Reading a Two-Helix Binder Against a Phospholipase C/D Domain Protein

How does a small protein of 66 residues hold on to a much larger one, and which of its side chains can change? The target is a phospholipase C/D domain-containing protein from Butyrivibrio, and the sequence shown may be one domain of it. The structures here are computed, and the effects on binding are a prediction model's reasonable guesses, not laboratory measurements.

Target sequence: MPGFVTHHIFGINAFHGLPKGNAKDIIRKHNKAYSLGLQGPDLFFYFLPTSSGLFPNIANKMHKENTGEFFNQLIIACSTIKELEDYETCNAYIQGFIGHYLLDSAIHPYVYCRVTTKPDKEVLGVHFGLETDIDREVLMHYKGMSLTDLNHKKAIDITPKEQDAIARLLHKAILATYDIDISIRMIKAAVISFKIESSIIMDKKANKHKVISKIEDMTFHHPFLSPLLINDVTHSKDSCNETHEEWYNPWDDTITSTQSVFDIMDGKIPKYVNALELMDCALLNSYNRIPDNSPAVLKELGNLSYTSGLDCTIPLKR

Starting binder sequence: MPMSYAEMLAMHFQLQLQIVKVVISGDGNDEGDEEFDEFLEELEELYEQVSEMNDDDDDDDDEDFF

This is the structural model for those sequences.
Amino acid sequence: MPGFVTHHIFGINAFHGLPKGNAKDIIRKHNKAYSLGLQGPDLFFYFLPTSSGLFPNIANKMHKENTGEFFNQLIIACSTIKELEDYETCNAYIQGFIGHYLLDSAIHPYVYCRVTTKPDKEVLGVHFGLETDIDREVLMHYKGMSLTDLNHKKAIDITPKEQDAIARLLHKAILATYDIDISIRMIKAAVISFKIESSIIMDKKANKHKVISKIEDMTFHHPFLSPLLINDVTHSKDSCNETHEEWYNPWDDTITSTQSVFDIMDGKIPKYVNALELMDCALLNSYNRIPDNSPAVLKELGNLSYTSGLDCTIPLKR
Amino acid sequence: MPMSYAEMLAMHFQLQLQIVKVVISGDGNDEGDEEFDEFLEELEELYEQVSEMNDDDDDDDDEDFF
Repeated sequence: MPGFVTHHIFGINAFHGLPKGNAKDIIRKHNKAYSLGLQGPDLFFYFLPTSSGLFPNIANKMHKENTGEFFNQLIIACSTIKELEDYETCNAYIQGFIGHYLLDSAIHPYVYCRVTTKPDKEVLGVHFGLETDIDREVLMHYKGMSLTDLNHKKAIDITPKEQDAIARLLHKAILATYDIDISIRMIKAAVISFKIESSIIMDKKANKHKVISKIEDMTFHHPFLSPLLINDVTHSKDSCNETHEEWYNPWDDTITSTQSVFDIMDGKIPKYVNALELMDCALLNSYNRIPDNSPAVLKELGNLSYTSGLDCTIPLKR
Repeated sequence: MPMSYAEMLAMHFQLQLQIVKVVISGDGNDEGDEEFDEFLEELEELYEQVSEMNDDDDDDDDEDFF
């Protein structure tokens, strides 16, 4: 999955920055639930029943609409959890979900700015290639590892009990926020499918890339699916903007930056750590059924589109 | 017999299409629920097979990131 490693590393960096305490202990104990949470709503893009248009496109709504309310409904849903272990699983998952939100809203304006110069038919393949190259450079920069050294499937290999707790959580929050009745079984299927796909895209020797890219050159005459594969193949130059070239938000060109991907990630860690501590308090109050009409974490998170980094009430030009 | 990479991709896509069909025709009746649960089990089995395909580097270092 393009962006998987970048989100995963961002979550690890925040975990290391988190002070000793309850939030850190829960994340350590349920680190795979946290890691799945770091992938946010993206699993629904890779699952045909939720991306085919037969349901309202849940992935698009979760990225672009009522994002602050979704976090509020995640907090409220914790009041229905009975077992401490299930609560801790959901806490860790929500804490990862915050990471996906904070990083996507900050980094996507850069990514979309980089791809706007391409023909529309090539944009998806170029987008995947850029994000795969970003994953490679992020992993090398922070951990000194190659992209193929990370075991993507193992990072998110939650237990059946954890899966059930997360699926019940998501069912309630999605229904309450978006009025979409996706079943618990459907969410479980989406999670399993995401785990399958995380294994399928592994291509350590680039053999799958050679075959698929050759087929793409013969049919489409541009990259399409080959950029999804996990290998050492490079798709773009200066993927993390280490040269500090100016870029702008495609949805509001008065917002400009020269930040690298590393500048963005490092700069967001203090906000993420603060949100983790505030959310831990809000979730515990909800689990204990202690009234909290205006959790402080919701003000910290705001209502940003994952896609544009702008308030969800601001329309996307596409 | 172990499935090829292409067969695993095809089976994964087929299972997703079958889930779509059950959702379209299902009204929450017992037959629709049982059929869905069968496909969910097949997804779980496919995950096991795909996991075996990539077991060349079984490494627990991911937990050490934390």

The starting binder lays two helices and an acidic tail against the target. On helix 1, L9 packs against target I200, H12 and Q16 both hydrogen-bond to target E197, and V20 and V23 reach target L54 and F55. On helix 2, F36, L40 and L43 line up along target M186 and A189, while Y47 hydrogen-bonds to target D157. In the loops, binder D33 forms a salt bridge with target R185, and F65 and F66 at the tail's end settle among target residues such as I12 and F15. This is the first parent sequence, the design each trial is compared with until a better one replaces it.

What happens if two hydrophobic side chains are trimmed at once? The edits are L43V, on helix 2, where L43 packs against target A189, and F66I, in the tail, where F66 touches target I12, F15, I27, N31 and Y34. The pair is predicted to be very damaging, and the parent sequence stays. The model no longer places the binder with confidence, so there are no new contacts to read. Both edits remove hydrophobic bulk, which may weaken the packing, but the trial cannot say which one matters more.

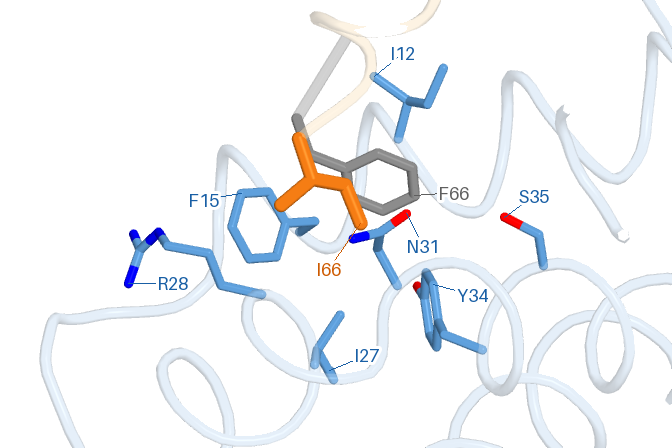
Binder edit F66I, old side chain gray and new one orange, with target residues I12, F15, I27, R28, N31, Y34 and S35 in blue. Only one of the repeated predictions is pictured each time, with dashes for its possible hydrogen bonds; the text counts only contacts that most of the models share.

Can helix 1 give up a polar anchor while other positions change too? Q16V replaces a side chain that packs on target F47 and L48 and hydrogen-bonds to the backbone of L48 and to E197. N54D alters a helix 2 residue that hydrogen-bonds to the backbone of target S199, and D62M alters a tail residue that only grazes target N151 and K154. The three edits together are predicted to be neutral, and the parent sequence is kept. V16 makes only light contact, but D54 now packs on target K153 and M62 lies against target residues including L150 and H152. Perhaps these gains offset the lost hydrogen bonds.

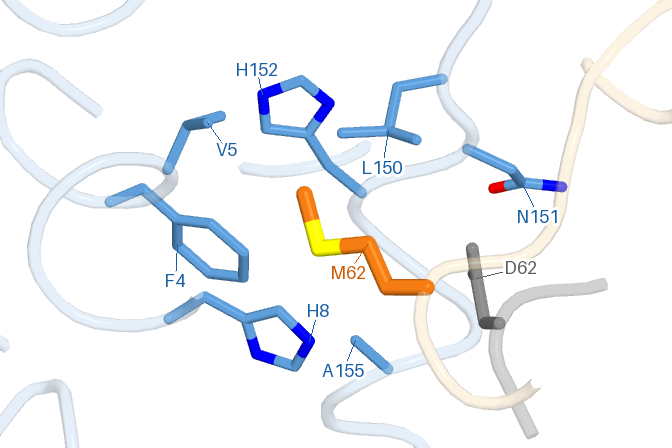
Binder edit D62M beside target residues F4, V5, H8, L150, N151, H152 and A155.

Does a hydrophobic spot on helix 1 accept a polar ring? V20 packs on target L48, P49 and L54, and the edit is V20H. With it comes N54Y on helix 2, which gives up the hydrogen bond to the backbone of target S199. This pair is a better predicted binder, so V20H and N54Y both enter the parent sequence. H20 keeps all three of V20's contacts and adds a hydrogen bond to target S52, while Y54 only brushes target K208. A side chain that can pack and also hydrogen-bond plausibly suits this mixed surface, though the pair was not tested apart.

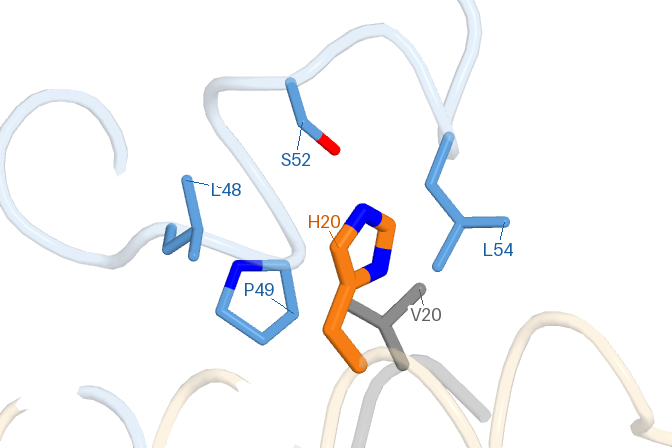
Binder edit V20H with target residues L48, P49, S52 and L54.

How does the new parent sequence take a positive charge near the start of helix 1? The edits are M8R, where M8 packs on target I200, and Q16V, where Q16 again packs on target F47 and L48 and hydrogen-bonds to E197 and the backbone of L48. The predicted effect is strongly negative, and neither edit is kept. No reliable placement comes back, so the new contacts are unknown. A charged R facing hydrophobic I200 is one likely problem, and the loss of Q16's hydrogen bonds is another.

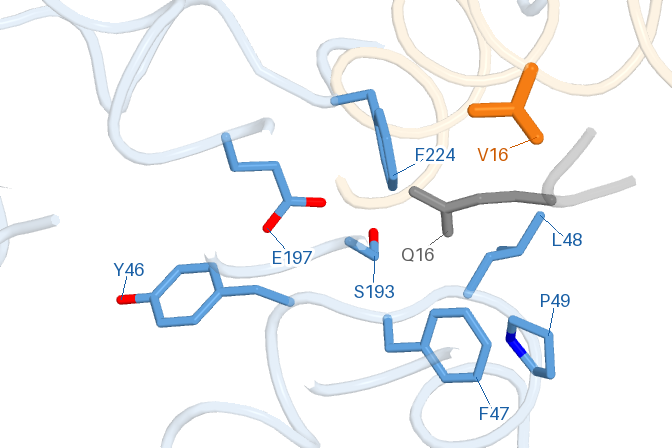
Binder edit Q16V, the variant laid onto the earlier design's pose, with target residues Y46, F47, L48, P49, S193, E197 and F224.

What if helix 2 loses an aromatic ring and gains a charge? Y47R replaces a residue that hydrogen-bonds to target K153 and D157 and packs on K195 and I196. F66L goes with it, at the tail residue that packs on target I12, F15, I27, N31 and Y34. Predicted affinity hardly moves, and the parent sequence stands. R47 still packs on target I192, K195 and I196, though its positive charge sits close to that of K195. L66 keeps every contact of F66 except I12. The retained packing may be why the pair is tolerated.

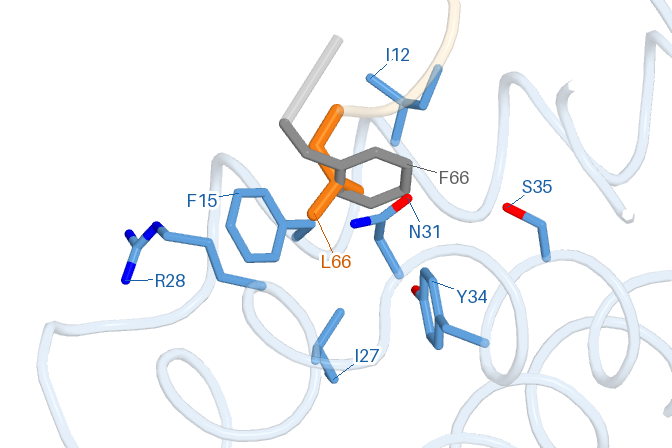
Binder edit F66L among target residues I12, F15, I27, R28, N31, Y34 and S35.

Is L43 replaceable by a side chain of the same size but another shape? Here L43 packs on target A189, I192 and I196, and the edit is L43I. It is joined by V23A on helix 1, where V23 packs on target M186. Together they are predicted to be severely damaging, and the parent sequence is unchanged. The binder again has no dependable position on the target. A is smaller than V and should fill less space beside M186, but the I at position 43 may be equally to blame.

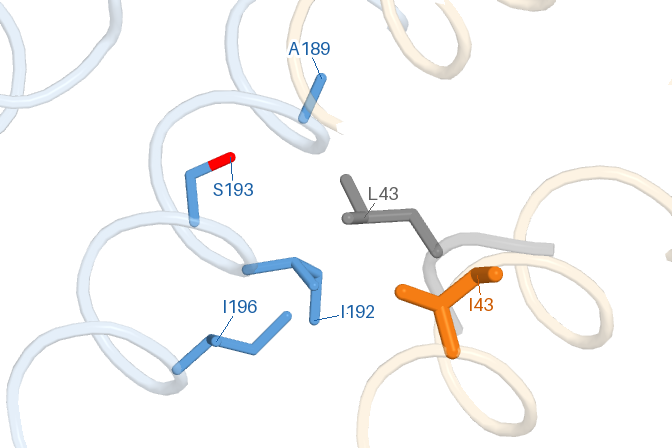
Binder edit L43I with target residues A189, I192, S193 and I196.

Can F66L fare differently in other company? It returns with Y5K, at a helix 1 residue that packs on target I200 and K208 and hydrogen-bonds to the backbone of I200, and with D64S, at a tail residue with no steady contact. F66 still packs on target I12, F15, I27, N31 and Y34. This trio is predicted to bind better, so Y5K, D64S and F66L all join the parent sequence. K5 forms a salt bridge with target D203, L66 holds on to F15, N31 and Y34, and S64 still touches nothing steadily. The new pairing of opposite charges is a plausible contributor, but the credit belongs to the trio.

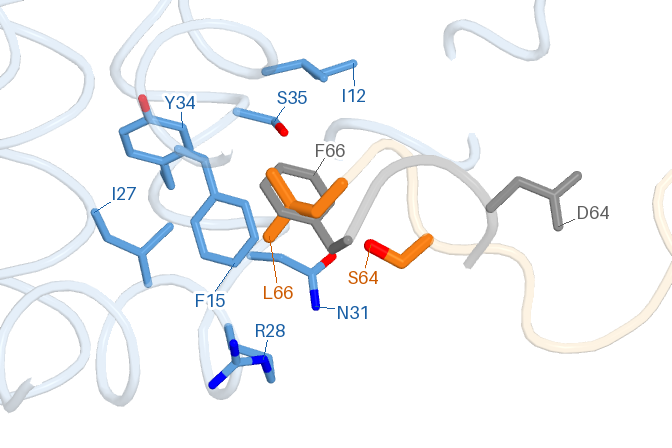
Binder edits F66L and D64S near target residues I12, F15, I27, R28, N31, Y34 and S35.

What does a negative charge do in the middle of helix 1? Q16 now packs on target L48 and F224 and hydrogen-bonds to S193 and the backbone of L48, and the edit is Q16E. M8L changes a residue that packs on target I200, and S51L one that barely meets target K153. The three are a poorer predicted binder, and the parent sequence remains. E16 keeps both hydrogen bonds and packs on F47, but its charge lies close to that of target E197, a likely source of repulsion. L8 touches I200 only lightly, while L51 gains packing on D157.

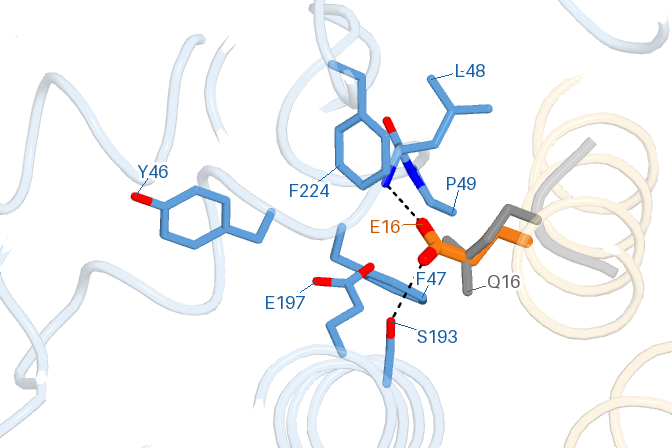
Binder edit Q16E with target residues Y46, F47, L48, P49, S193, E197 and F224.

How much rests on an aromatic ring one turn before Q16? F13 packs on target I212, E216, F220 and L225, and the edit is F13D. Alongside it, Q16G removes a side chain that packs on target L48 and F224 and hydrogen-bonds to S193 and the backbone of L48. Predicted affinity decreases sharply, and both edits are dropped. The model finds no trustworthy pose. D is small and charged where F meets a largely hydrophobic patch, and G has no side chain to replace Q16's contacts, so either edit could be responsible.

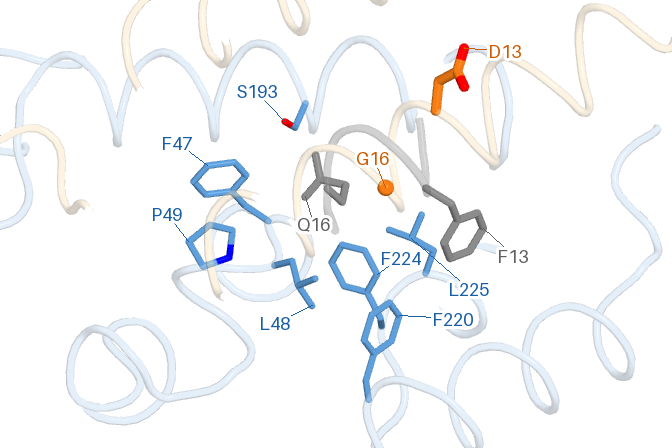
Binder edits Q16G and F13D, the variant laid onto the earlier design's pose, with target residues F47, L48, P49, S193, F220, F224 and L225.

Can the tail's end turn polar while helix 1 turns hydrophobic? L66Q changes the residue that packs on target F15, N31 and Y34. Q16V removes the hydrogen bonds to target S193 and the backbone of L48, along with packing on L48 and F224. The predicted effect is heavily negative, and the parent sequence holds. Once more the binder cannot be placed with confidence. The swap puts a polar side chain beside F15 and takes one away from S193, and both mismatches may count.

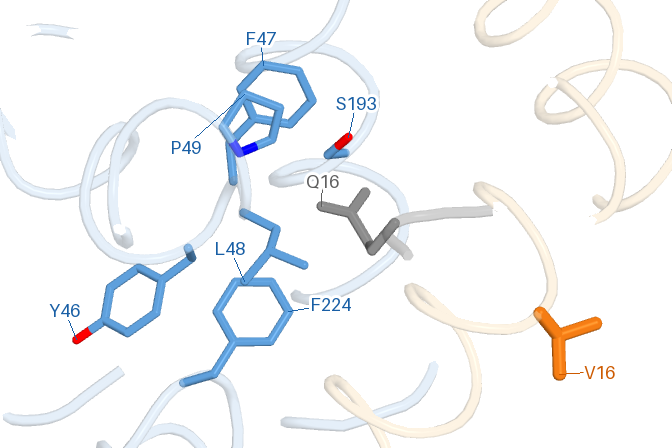
Binder edit Q16V, the variant laid onto the earlier design's pose, with target residues Y46, F47, L48, P49, S193 and F224.

Would a larger ring improve the start of helix 2? F36 packs on target R185 and M186, and the edit is F36W. G32A, in the loop, changes a residue that barely touches target R185, and D62E changes one that barely touches K154. The trio is predicted to bind far worse, and the parent sequence stays. W36 keeps both of F36's partners, A32 still grazes R185, and E62 has no steady contact. Elsewhere, M8 loses I200 and L9 loses I201. These modest shifts do not explain so large a drop.

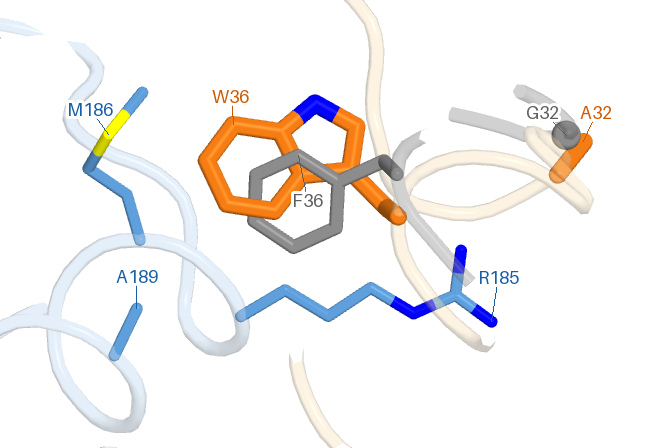
Binder edits F36W and G32A with target residues R185, M186 and A189.

What about larger rings on both helices? L17W replaces a helix 1 residue that packs on target F220, V50Y a helix 2 residue that packs on I200, and S64G a tail residue with no steady contact. This too is predicted to be very damaging, and nothing is carried forward. W17 packs on target L48 rather than F220, Y50 touches S199 and I200, and G64 remains free. M8 and L9 again lose their contacts with I200 and I201. The added bulk may disturb the fit of helix 1, though the trial does not show which ring does so.

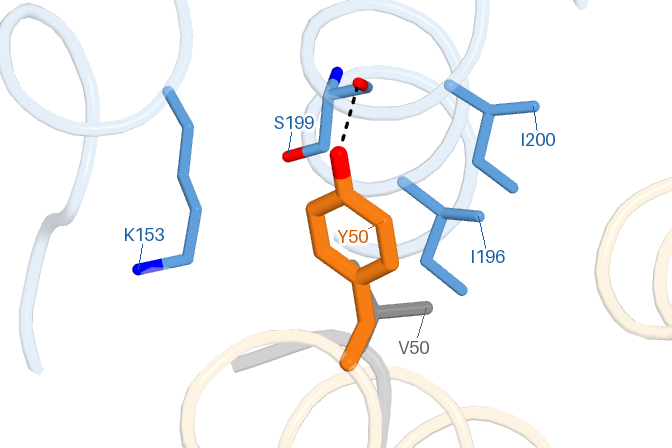
Binder edit V50Y with target residues K153, I196, S199 and I200.

Can an idle residue in the acidic tail be put to use? E63 has no steady target contact, and the edit is E63L. D33N accompanies it, at a loop residue that barely touches target R185. The pair is predicted to be advantageous, and D33N and E63L both enter the parent sequence. L63 packs on target H8, L150 and H152, and its backbone hydrogen-bonds to H8, while N33 still only skims R185. Replacing a charge with a hydrophobic side chain probably suits the surface near L150, though D33N's share is unknown.

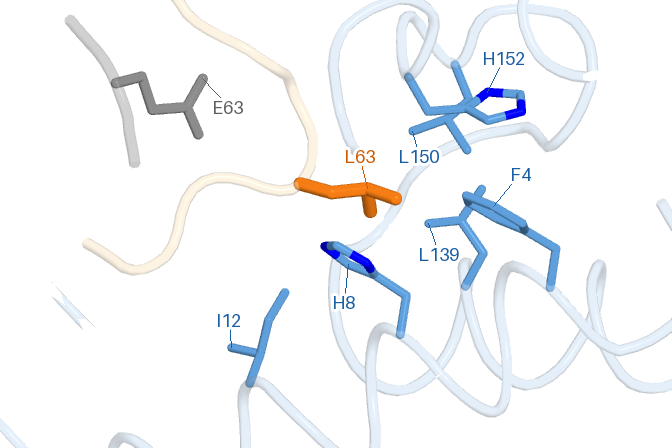
Binder edit E63L, the old binder laid onto the new pose, with target residues F4, H8, I12, L139, L150 and H152.

Does the tail need the charge on D62? That residue now packs on target M145 and N151 and hydrogen-bonds to the backbone of N151, and the edit is D62N. I24K comes along on helix 1, where I24 barely touches target L54. The two are predicted to be tolerated with no clear gain or loss, so the parent sequence is retained. N62 keeps D62's contacts and adds L150 and a hydrogen bond to the backbone of D149, while K24 packs on L54. N is similar in size to D and still polar, which may be why the contacts survive.

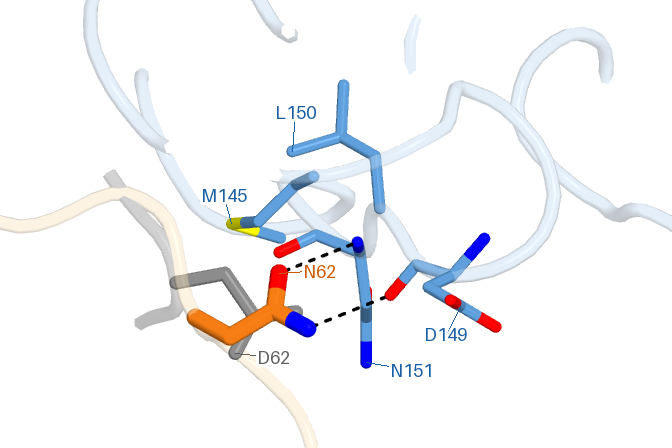
Binder edit D62N with target residues M145, D149, L150 and N151.

What if H12 becomes acidic? It packs on target S193, I196 and E197 and hydrogen-bonds to E197, and the edit is H12D. L40T on helix 2 changes a residue that packs on target A189. Predicted affinity falls steeply, and the parent sequence is not replaced. The model gives no confident arrangement to inspect. D12 would bring a negative charge toward E197, so repulsion is a reasonable suspect, but L40T also swaps a hydrophobic side chain for a smaller, more polar one.

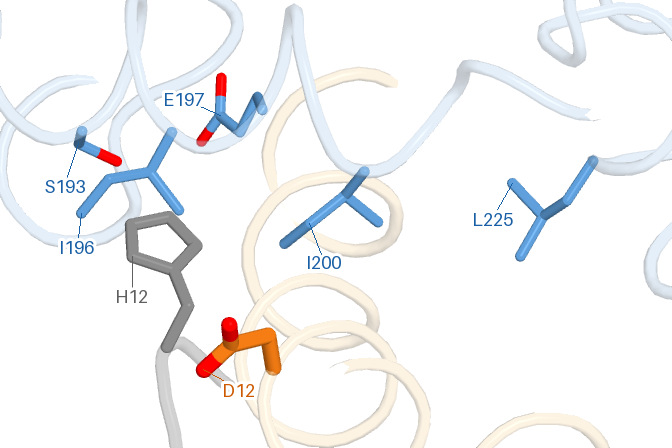
Binder edit H12D with target residues S193, I196, E197, I200 and L225.

The trials end here, and the best predicted design is the parent sequence that gained D33N and E63L. It also carries V20H, N54Y, Y5K, D64S and F66L, and it is predicted to bind far better than the starting binder.

Final binder sequence: MPMSKAEMLAMHFQLQLQIHKVVISGDGNDEGNEEFDEFLEELEELYEQVSEMYDDDDDDDDLSFL

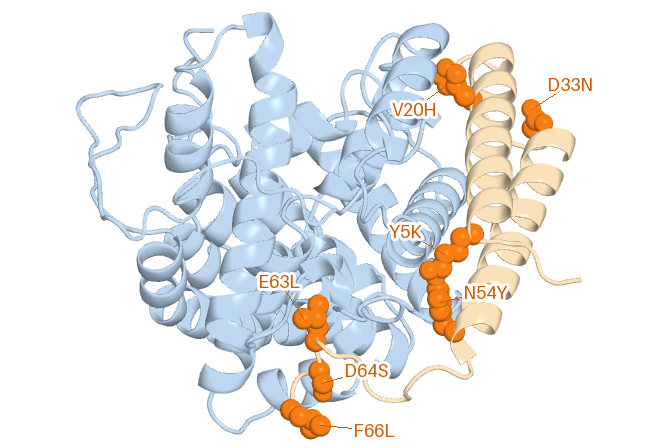
The whole final complex, target pale blue and binder pale orange, with the side chains that differ from the start shown as orange spheres.

So what does this target want from a binder? Every trial combined edits, so each lesson is a leaning of the predictions, not a proof. On helix 1, they favor hydrophobic side chains at L9, F13 and L17, facing target I200, I201 and F220, and polar ones at H12 and Q16, which can hydrogen-bond to target E197 and S193. Acidic edits at 12 and 16 appear only in losing trials, and target E197 gives a plausible reason. Q16V is tolerated once, in the starting binder, but sits in two later heavy losses, so Q looks the safer choice. H20 suits the patch around target L48 and P49.

On helix 2, the predictions favor keeping F36, L40 and L43 against target M186 and A189. Both V and I at position 43 belong to badly losing pairs, and larger rings at 36 and 50 also appear only in losses. Positions 47 and 54 look more forgiving.

In the tail, L63 and L66 give hydrophobic contact near target L150 and F15, while L66Q appears only in a heavy loss. D62 can become N or M without a clear predicted cost in the combinations tried. The predictions favor filling idle tail positions with side chains that match the surface they face, and they warn against placing charge on the hydrophobic patches or acid beside target E197.